Student: How does a binder grip a site where greasy side chains and a proline-rich loop lie among charged groups? The target is the biotin carboxyl carrier protein of acetyl-CoA carboxylase from Actinomycetes.

Target sequence: MATHEISTPLPGIFYRSPGPGKPPYVSEGDHVDAGQAIGLVEIMKQFSEVKSDVAGVIDEFVVDDLGEVDPGTVIAILTEDQ

Starting minibinder, 67 residues: SPDEMTPEDEEMFREWYRERLRMFSRRLGEPDDEEEIERLMRERREAYRRMREAFRERLARLRRALQ

Modelled complex:
């Protein structure tokens, strides 16, 4: 059972959903596949998806909506699939 | 208090938030005219409040850093 941290190579503003009032991409406790989008980062009025590197279960979002991120900021913590 | 938003801060947030609604709508291929944005603001009040609070915290952090 391995803990995995999701971070971003991009500085910017993090968002949990594809738009205000829309459901988040994923929630704590959800299973995600490798490559699955878990949020967005905005830099200079452009969006880039944040994706999980691994399949696993989201334990916690360390950063939430409007949270500031830098390269290496931990956004979410997962328990990786066996 | 330095953690409270002034009327000018409220206006700045409202303008910022409306622009973000347009950006998201354009990304999703959804209507982004003024009437639609006003509807979203009215109908999605919890989303507005969450972002307002986060914006207030960011503004307070920035102001403390400038002192």
């Amino acid at each position: 059972m391995a803990t995995h941290e999701i971070s971003t190579p991009l500085p910017g503003i993090f968002y949990r959903s594809p738009g205000p009032g829309k459901p988040p991409y994923v929630s704590e406790g959800d299973h995600v596949d490798a490559g699955q989008a878990i949020g967005l980062v905005e830099i200079m009025k452009q969006f880039s998806e944040v994706k999980s590197d691994v399949a696993g279960v989201i334990d916690e979002f360390v950063v939430d909506d409007l949270g500031e991120v830098d390269p290496g900021t931990v956004i979410a913590i997962l328990t990786e699939d066996q | 208090s330095p953690d409270e938003m002034t009327p000018e801060d409220e206006e700045m947030f409202r303008e910022w938030y409306r622009e973000r609604l347009r950006m998201f709508s354009r990304r999703l291929g959804e209507p982004d005219d003024e009437e639609e944005i006003e509807r979203l603001m009215r109908e999605r009040r919890e989303a507005y409040r969450r972002m307002r609070e986060a914006f207030r915290e960011r503004l307070a952090r920035l102001r403390r850093a400038l002192q």

Tutor: It must cover the nonpolar surface while accommodating the charges. Here the binder's first and third helices meet the target around its Tyr15, Pro20 and Phe47, with salt bridges nearby. Every structure and outcome we discuss is inferred from computational predictions, not measured.

Student: If we give the binder arginine in place of Glu19, valine in place of Leu28 and lysine in place of Arg44, should it improve?

Tutor: No, expect a steep decline. Originally Leu28 rests against the target's Pro18 and Lys22, Arg44 hydrogen-bonds to its Pro20 backbone, and Glu19 grazes its Lys45. Shorter side chains at 28 and 44 may loosen the hold on that loop, but the variant has no reliable pose to check.

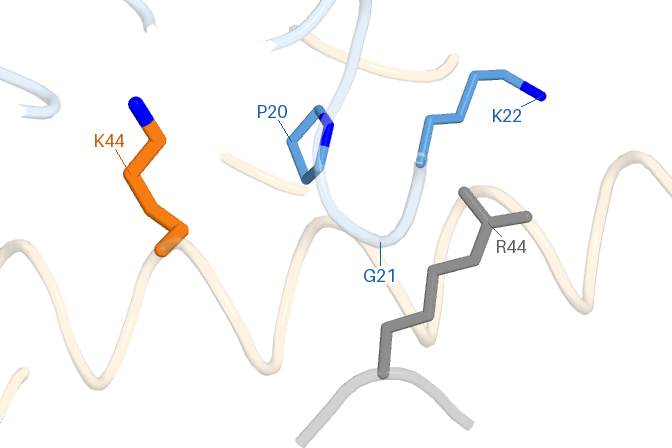
Lysine in place of Arg44, overlaid on the earlier pose, with the old side chain gray, the new one orange, and target Pro20, Gly21 and Lys22 blue. Here and below, any dashes link polar atoms that lie close in one sampled model; only those that persist from model to model count as bonds in the text.

Student: What happens to engagement with glutamine in place of Glu19, tyrosine in place of Leu28 and isoleucine in place of Ala54?

Tutor: It is predicted to be much weaker, with no trustworthy placement. Added bulk could crowd the target's Pro18 at position 28, or its Leu66, which Ala54 touches. These possibilities cannot be separated.

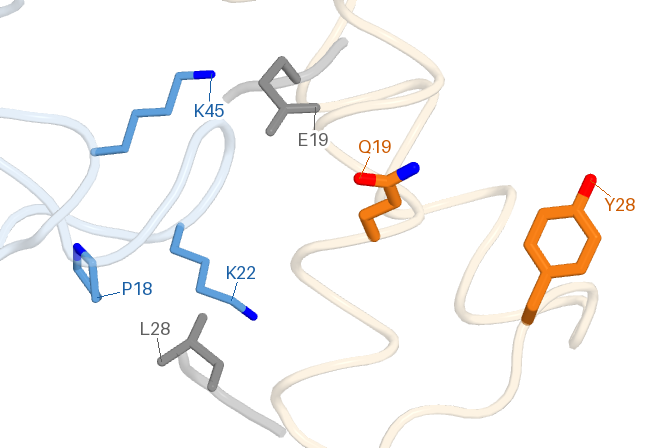
Tyrosine in place of Leu28 and glutamine in place of Glu19, overlaid on the earlier pose beside target Pro18, Lys22 and Lys45.

Student: How does isoleucine in place of Met51 affect affinity?

Tutor: Predicted affinity falls sharply. Methionine nestles against the target's Tyr15, Pro20 and Leu66. Isoleucine is also greasy, but branches near the backbone and may not reach across them; its own contacts are uncertain.

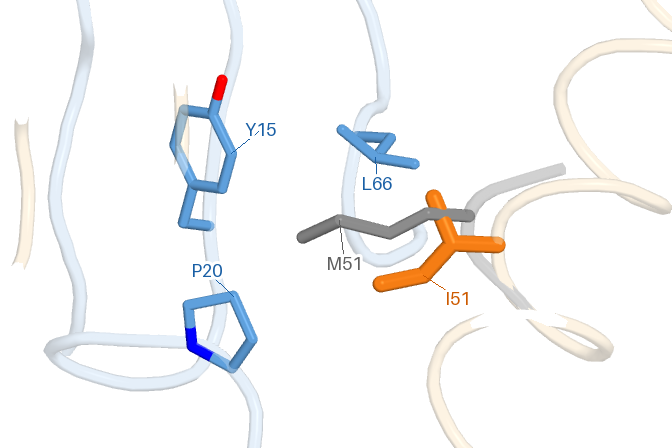
Isoleucine in place of Met51, with target Tyr15, Pro20 and Leu66.

Student: Briefly, what about tyrosine in place of each of Phe24, Glu30 and Ala47?

Tutor: That badly impairs modelled binding and leaves the pose unresolved. Phe24 normally lies among the target's Tyr15, Pro18, Gly19, Pro20 and Phe47, and binder Ala47 also touches that Pro20. Either spot may lack room for tyrosine, and Glu30's salt bridge to target Lys22 is sacrificed too.

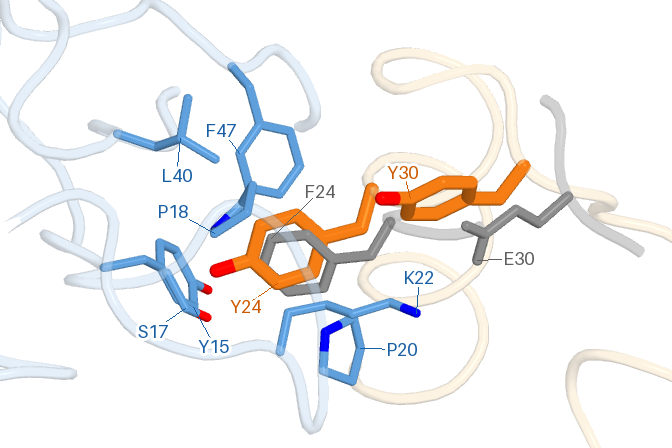
Tyrosine in place of Phe24 and Glu30, with target residues including Tyr15, Pro18, Lys22 and Phe47.

Student: Should we expect improvement from glutamine in place of Met23, glutamate in place of Arg27 and serine in place of Ala54?

Tutor: No, expect a large decline, with no dependable pose. Arg27 pairs with the target's Glu49, so glutamate could turn attraction into repulsion. The other edits put polar groups where the binder covers the target's hydrophobic Phe47 and Leu66.

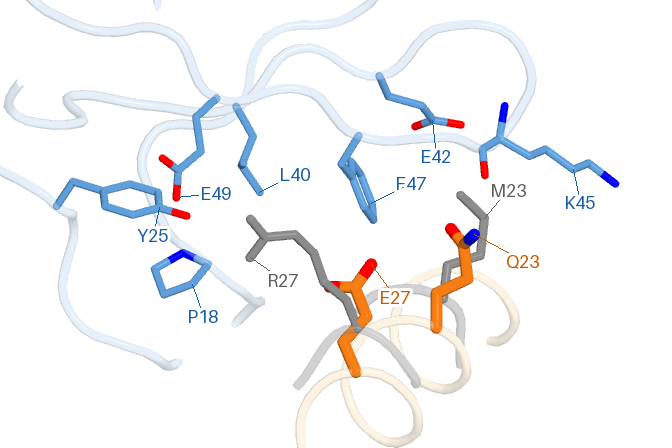
Glutamate in place of Arg27 and glutamine in place of Met23, overlaid on the earlier pose near target Glu42, Phe47 and Glu49.

Student: What do you predict for phenylalanine in place of Arg27, glycine in place of Asp33 and leucine in place of Arg44?

Tutor: Probably far weaker engagement. The edits remove the salt bridge to target Glu49 and the hydrogen bond to target Pro20. Asp33 has no steady partner on the target, though glycine might loosen its loop. No clear pose emerges to distinguish these effects.

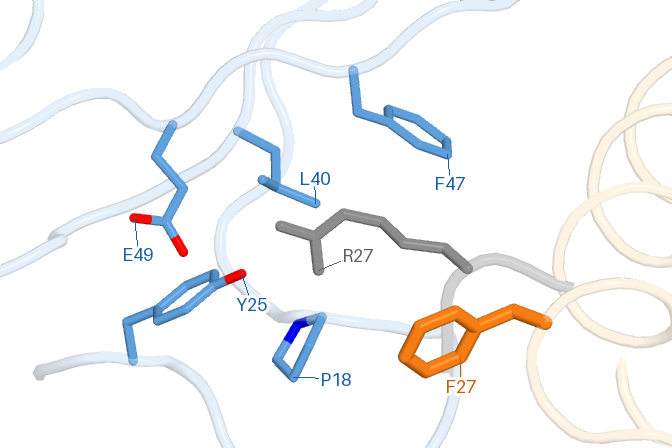
Phenylalanine in place of Arg27, overlaid on the earlier pose near target Leu40, Phe47 and Glu49.

Student: How does affinity respond to phenylalanine in place of Met51?

Tutor: Computed affinity rises greatly, and this variant replaces the starting design as the current lead. The target partners remain Tyr15, Pro20 and Leu66, so the gain presumably comes from fit. A flat, rigid ring can cover proline and tyrosine surfaces while giving up less flexibility than methionine.

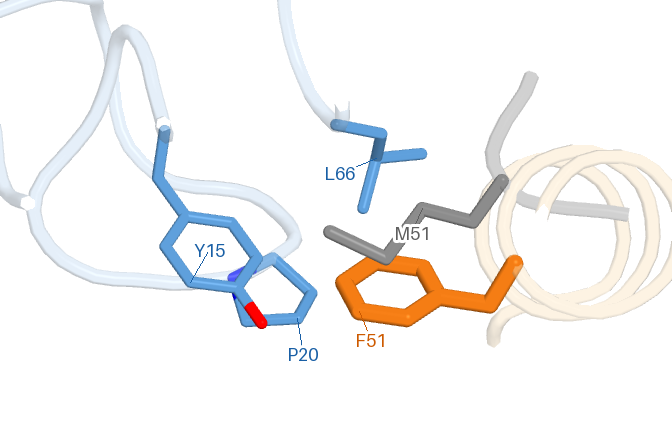
Phenylalanine in place of Met51, with target Tyr15, Pro20 and Leu66.

Student: And leucine in place of Arg44, on its own?

Tutor: It severely impairs predicted binding. Arginine touches the target's Pro20 and donates a hydrogen bond to its backbone, which leucine's side chain cannot do. The placement becomes uncertain, suggesting that this bond matters in the current lead despite the like charge of target Lys22 nearby.

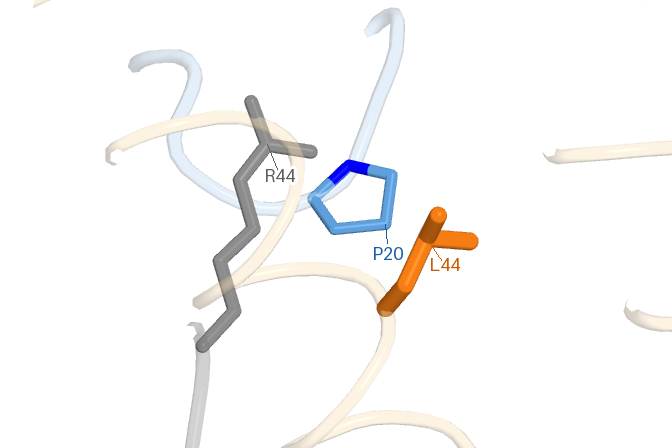
Leucine in place of Arg44, overlaid on the earlier pose beside target Pro20.

Student: Would leucine in place of Phe51 improve the binder?

Tutor: No, expect a major decline. Without the ring against the target's Tyr15, Pro20 and Leu66, no convincing pose remains. Together with the isoleucine result, this suggests that hydrophobicity is insufficient here without the reach and shape to match.

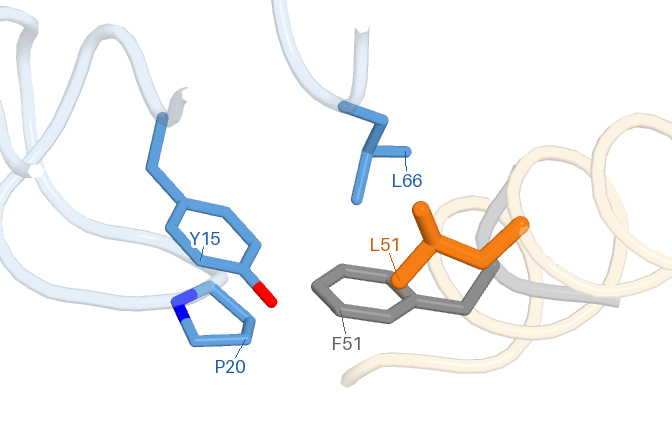
Leucine in place of Phe51, overlaid on the earlier pose with target Tyr15, Pro20 and Leu66.

Student: What follows from glutamate in place of Pro7, histidine in place of Phe24 and aspartate in place of Arg44?

Tutor: Much weaker engagement is expected. Histidine keeps most of phenylalanine's partners and hydrogen-bonds to the target's Pro18 backbone, but aspartate loses the hold on its Pro20 and merely brushes its Gly21. Position 7 makes no lasting contact either way. A new hydrogen bond need not repay other losses.

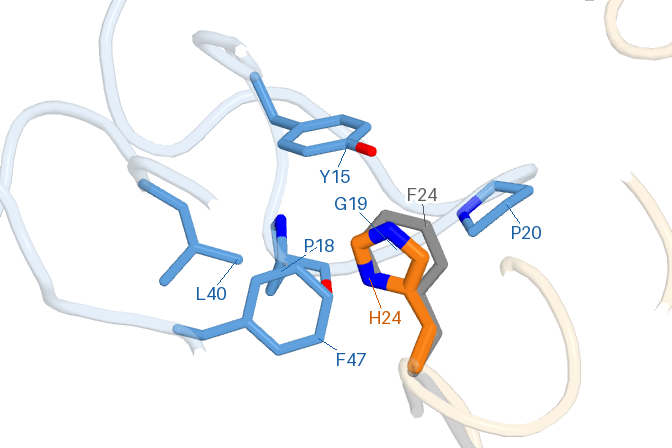
Histidine in place of Phe24, with target residues including Tyr15, Pro18, Pro20 and Phe47.

Student: How would you rate glutamine in place of Arg20, arginine in place of Glu30 and leucine in place of Arg61?

Tutor: Modelled affinity drops steeply, and the binder cannot be placed reliably. The original residues form salt bridges with the target's Glu42, Lys22 and Glu68, respectively. Losing these together, while bringing a positive charge toward that lysine, plausibly explains the drop.

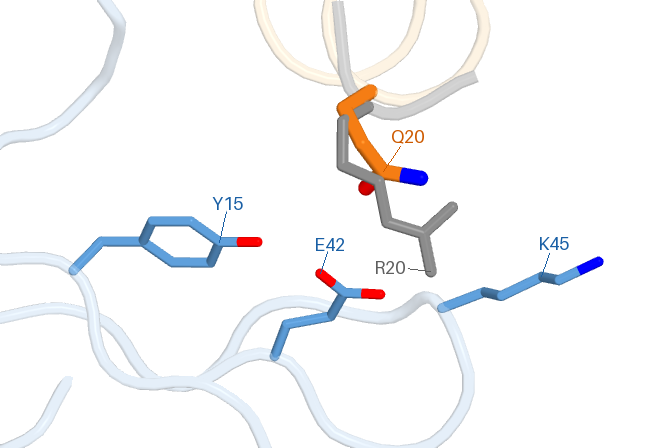
Glutamine in place of Arg20, overlaid on the earlier pose near target Tyr15, Glu42 and Lys45.

Student: In short, what do histidine in place of Phe24, methionine in place of Phe51 and arginine in place of Glu57 do?

Tutor: They greatly impair predicted binding, leaving no credible pose. Both phenylalanines press on the target's Tyr15 and Pro20, so their loss is a likelier cause than the edit at 57, which had no steady contact.

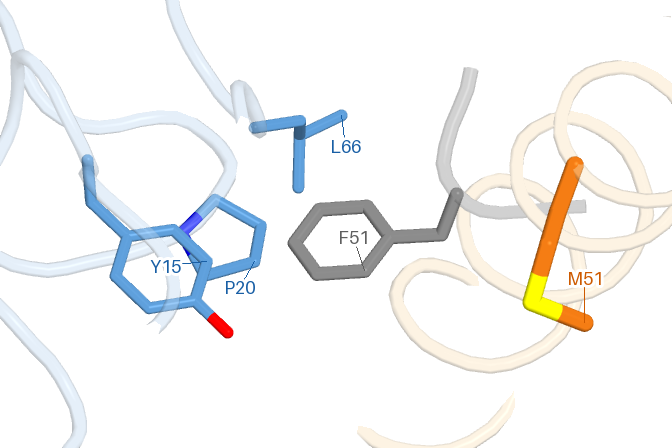
Methionine in place of Phe51, overlaid on the earlier pose with target Tyr15, Pro20 and Leu66.

Student: If we introduce phenylalanine in place of Arg27, glutamine in place of Arg49 and lysine in place of Arg50, should the binder improve?

Tutor: Yes, improvement is expected, and all three enter the current lead. Phe27 gives up polar bonds to the target's Tyr25 and Glu49 but still covers its Leu40 and Phe47, which may suit a ring. Lys50 keeps the salt bridge to target Asp65 and adds packing there and on Leu66. Binder Ala47 regains target Pro20, while position 49 stays out of contact. No edit earns the credit alone.

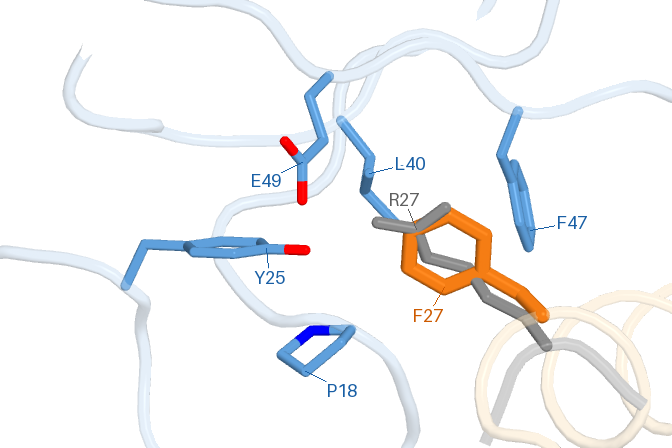
Phenylalanine in place of Arg27, with target residues including Tyr25, Leu40, Phe47 and Glu49.

Student: What is the forecast for aspartate in place of Glu19, leucine in place of Phe27 and tyrosine in place of Leu28?

Tutor: Probably weaker engagement. Leu27 reaches the target's Phe47 but no longer its Leu40, and Asp19 keeps a salt bridge to target Lys45 without glutamate's packing. Tyr28 retains leucine's partners, while binder Arg44 stops packing against target Pro20. Thinner coverage may be the cost.

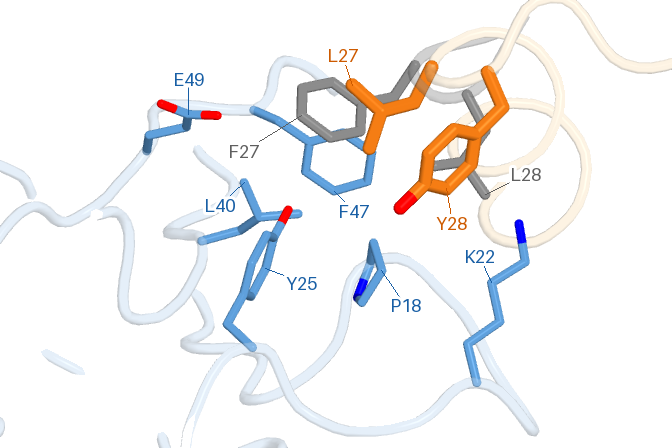
Leucine in place of Phe27 and tyrosine in place of Leu28, near target Pro18, Lys22, Leu40 and Phe47.

Student: What happens to affinity with leucine in place of Arg44, proline in place of Arg45 and arginine in place of Glu57?

Tutor: Predicted affinity increases, so this becomes the current lead. Leu44 lies against target Pro20, losing the hydrogen bond but also the positive charge near target Lys22. Binder Tyr17 now touches that proline too. Positions 45 and 57 make no steady contact before or after.

The same leucine fares badly in earlier variants, so context seems decisive. Pro45, at the start of the third helix, might reshape the adjoining loop, but the contacts do not settle this.

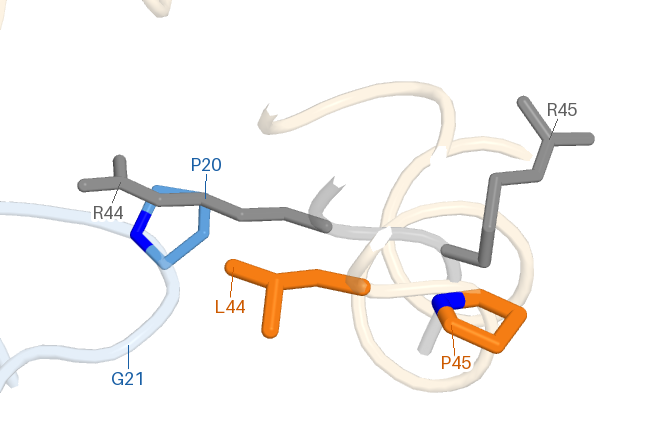
Leucine in place of Arg44 and proline in place of Arg45, with target Pro20 and Gly21.

Student: And binding with tryptophan in place of Phe24?

Tutor: It is predicted to suffer greatly. Tryptophan meets the same target residues, and binder Leu44 gains target Gly21. However, the binder's Tyr17, Leu28 and Glu30 lose their contacts with target Pro20, Pro18 and Lys22, respectively. The larger ring may wedge those neighbours away.

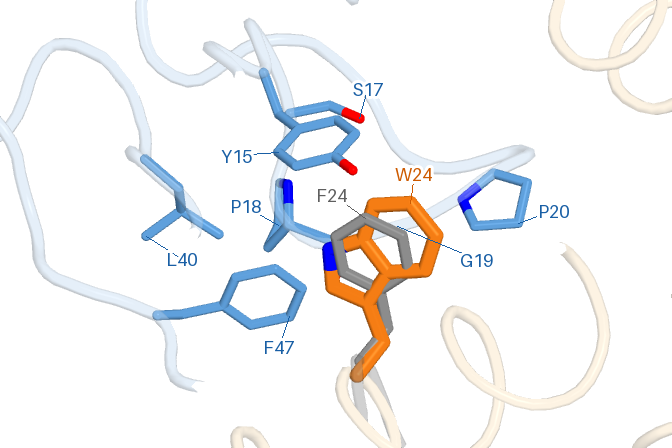
Tryptophan in place of Phe24, with target residues including Tyr15, Pro18, Pro20 and Phe47.

Student: Should tryptophan in place of Arg58 bring an improvement?

Tutor: No, expect no meaningful change, so the current lead keeps arginine. Arg58 leans on target Glu68, whereas tryptophan only skims it, suggesting that this contact contributes little.

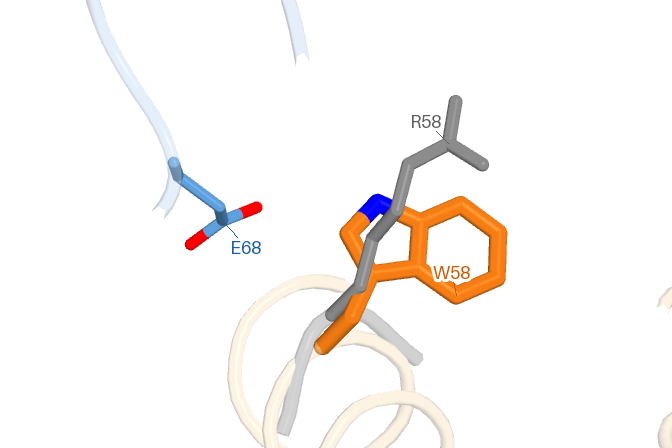
Tryptophan in place of Arg58, with target Glu68.

Student: Which design comes out best overall?

Tutor: The one carrying Phe27, Leu44, Pro45, Gln49, Lys50, Phe51 and Arg57. It is predicted to bind far better than the start, with a confidently modelled interface.

Final sequence: SPDEMTPEDEEMFREWYRERLRMFSRFLGEPDDEEEIERLMRELPEAYQKFREAFRRRLARLRRALQ

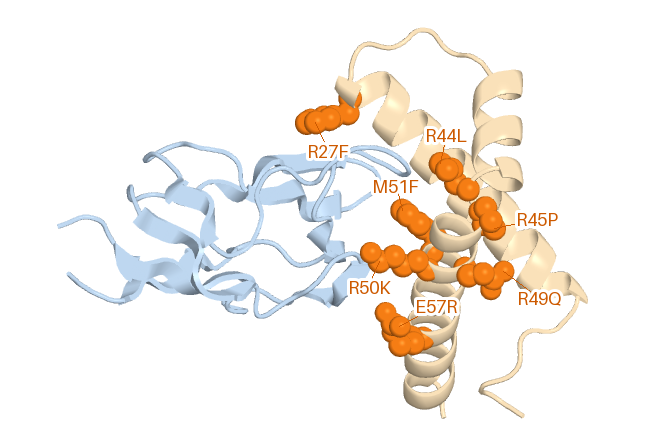
The final complex, with the target pale blue, the binder pale orange, and side chains that differ from the start as orange spheres.

Student: So what does this target want from a binder?

Tutor: The predictions favor phenylalanine at binder positions 24 and 51, both against the target's Tyr15 and Pro20. The evidence is cleanest at 51, where a single edit brings a large gain. They also favor Phe27 over the target's Leu40 and Phe47, though that edit is never isolated. The binder's Tyr17, Leu21, Met23, Leu28, Ala47 and Ala54 complete the packing.

Around this core, the favored design pairs binder Arg20, Glu30, Lys50 and Arg61 with target Glu42, Lys22, Asp65 and Glu68, respectively.

The predictions argue against branched aliphatic side chains at 51 and tryptophan at 24. Less directly, they disfavor polar rings at 24 and charge reversals that break salt bridges. At 44, arginine is preferred in the earlier designs, and leucine succeeds only in a later one alongside Pro45 and Arg57, so those edits are best carried together.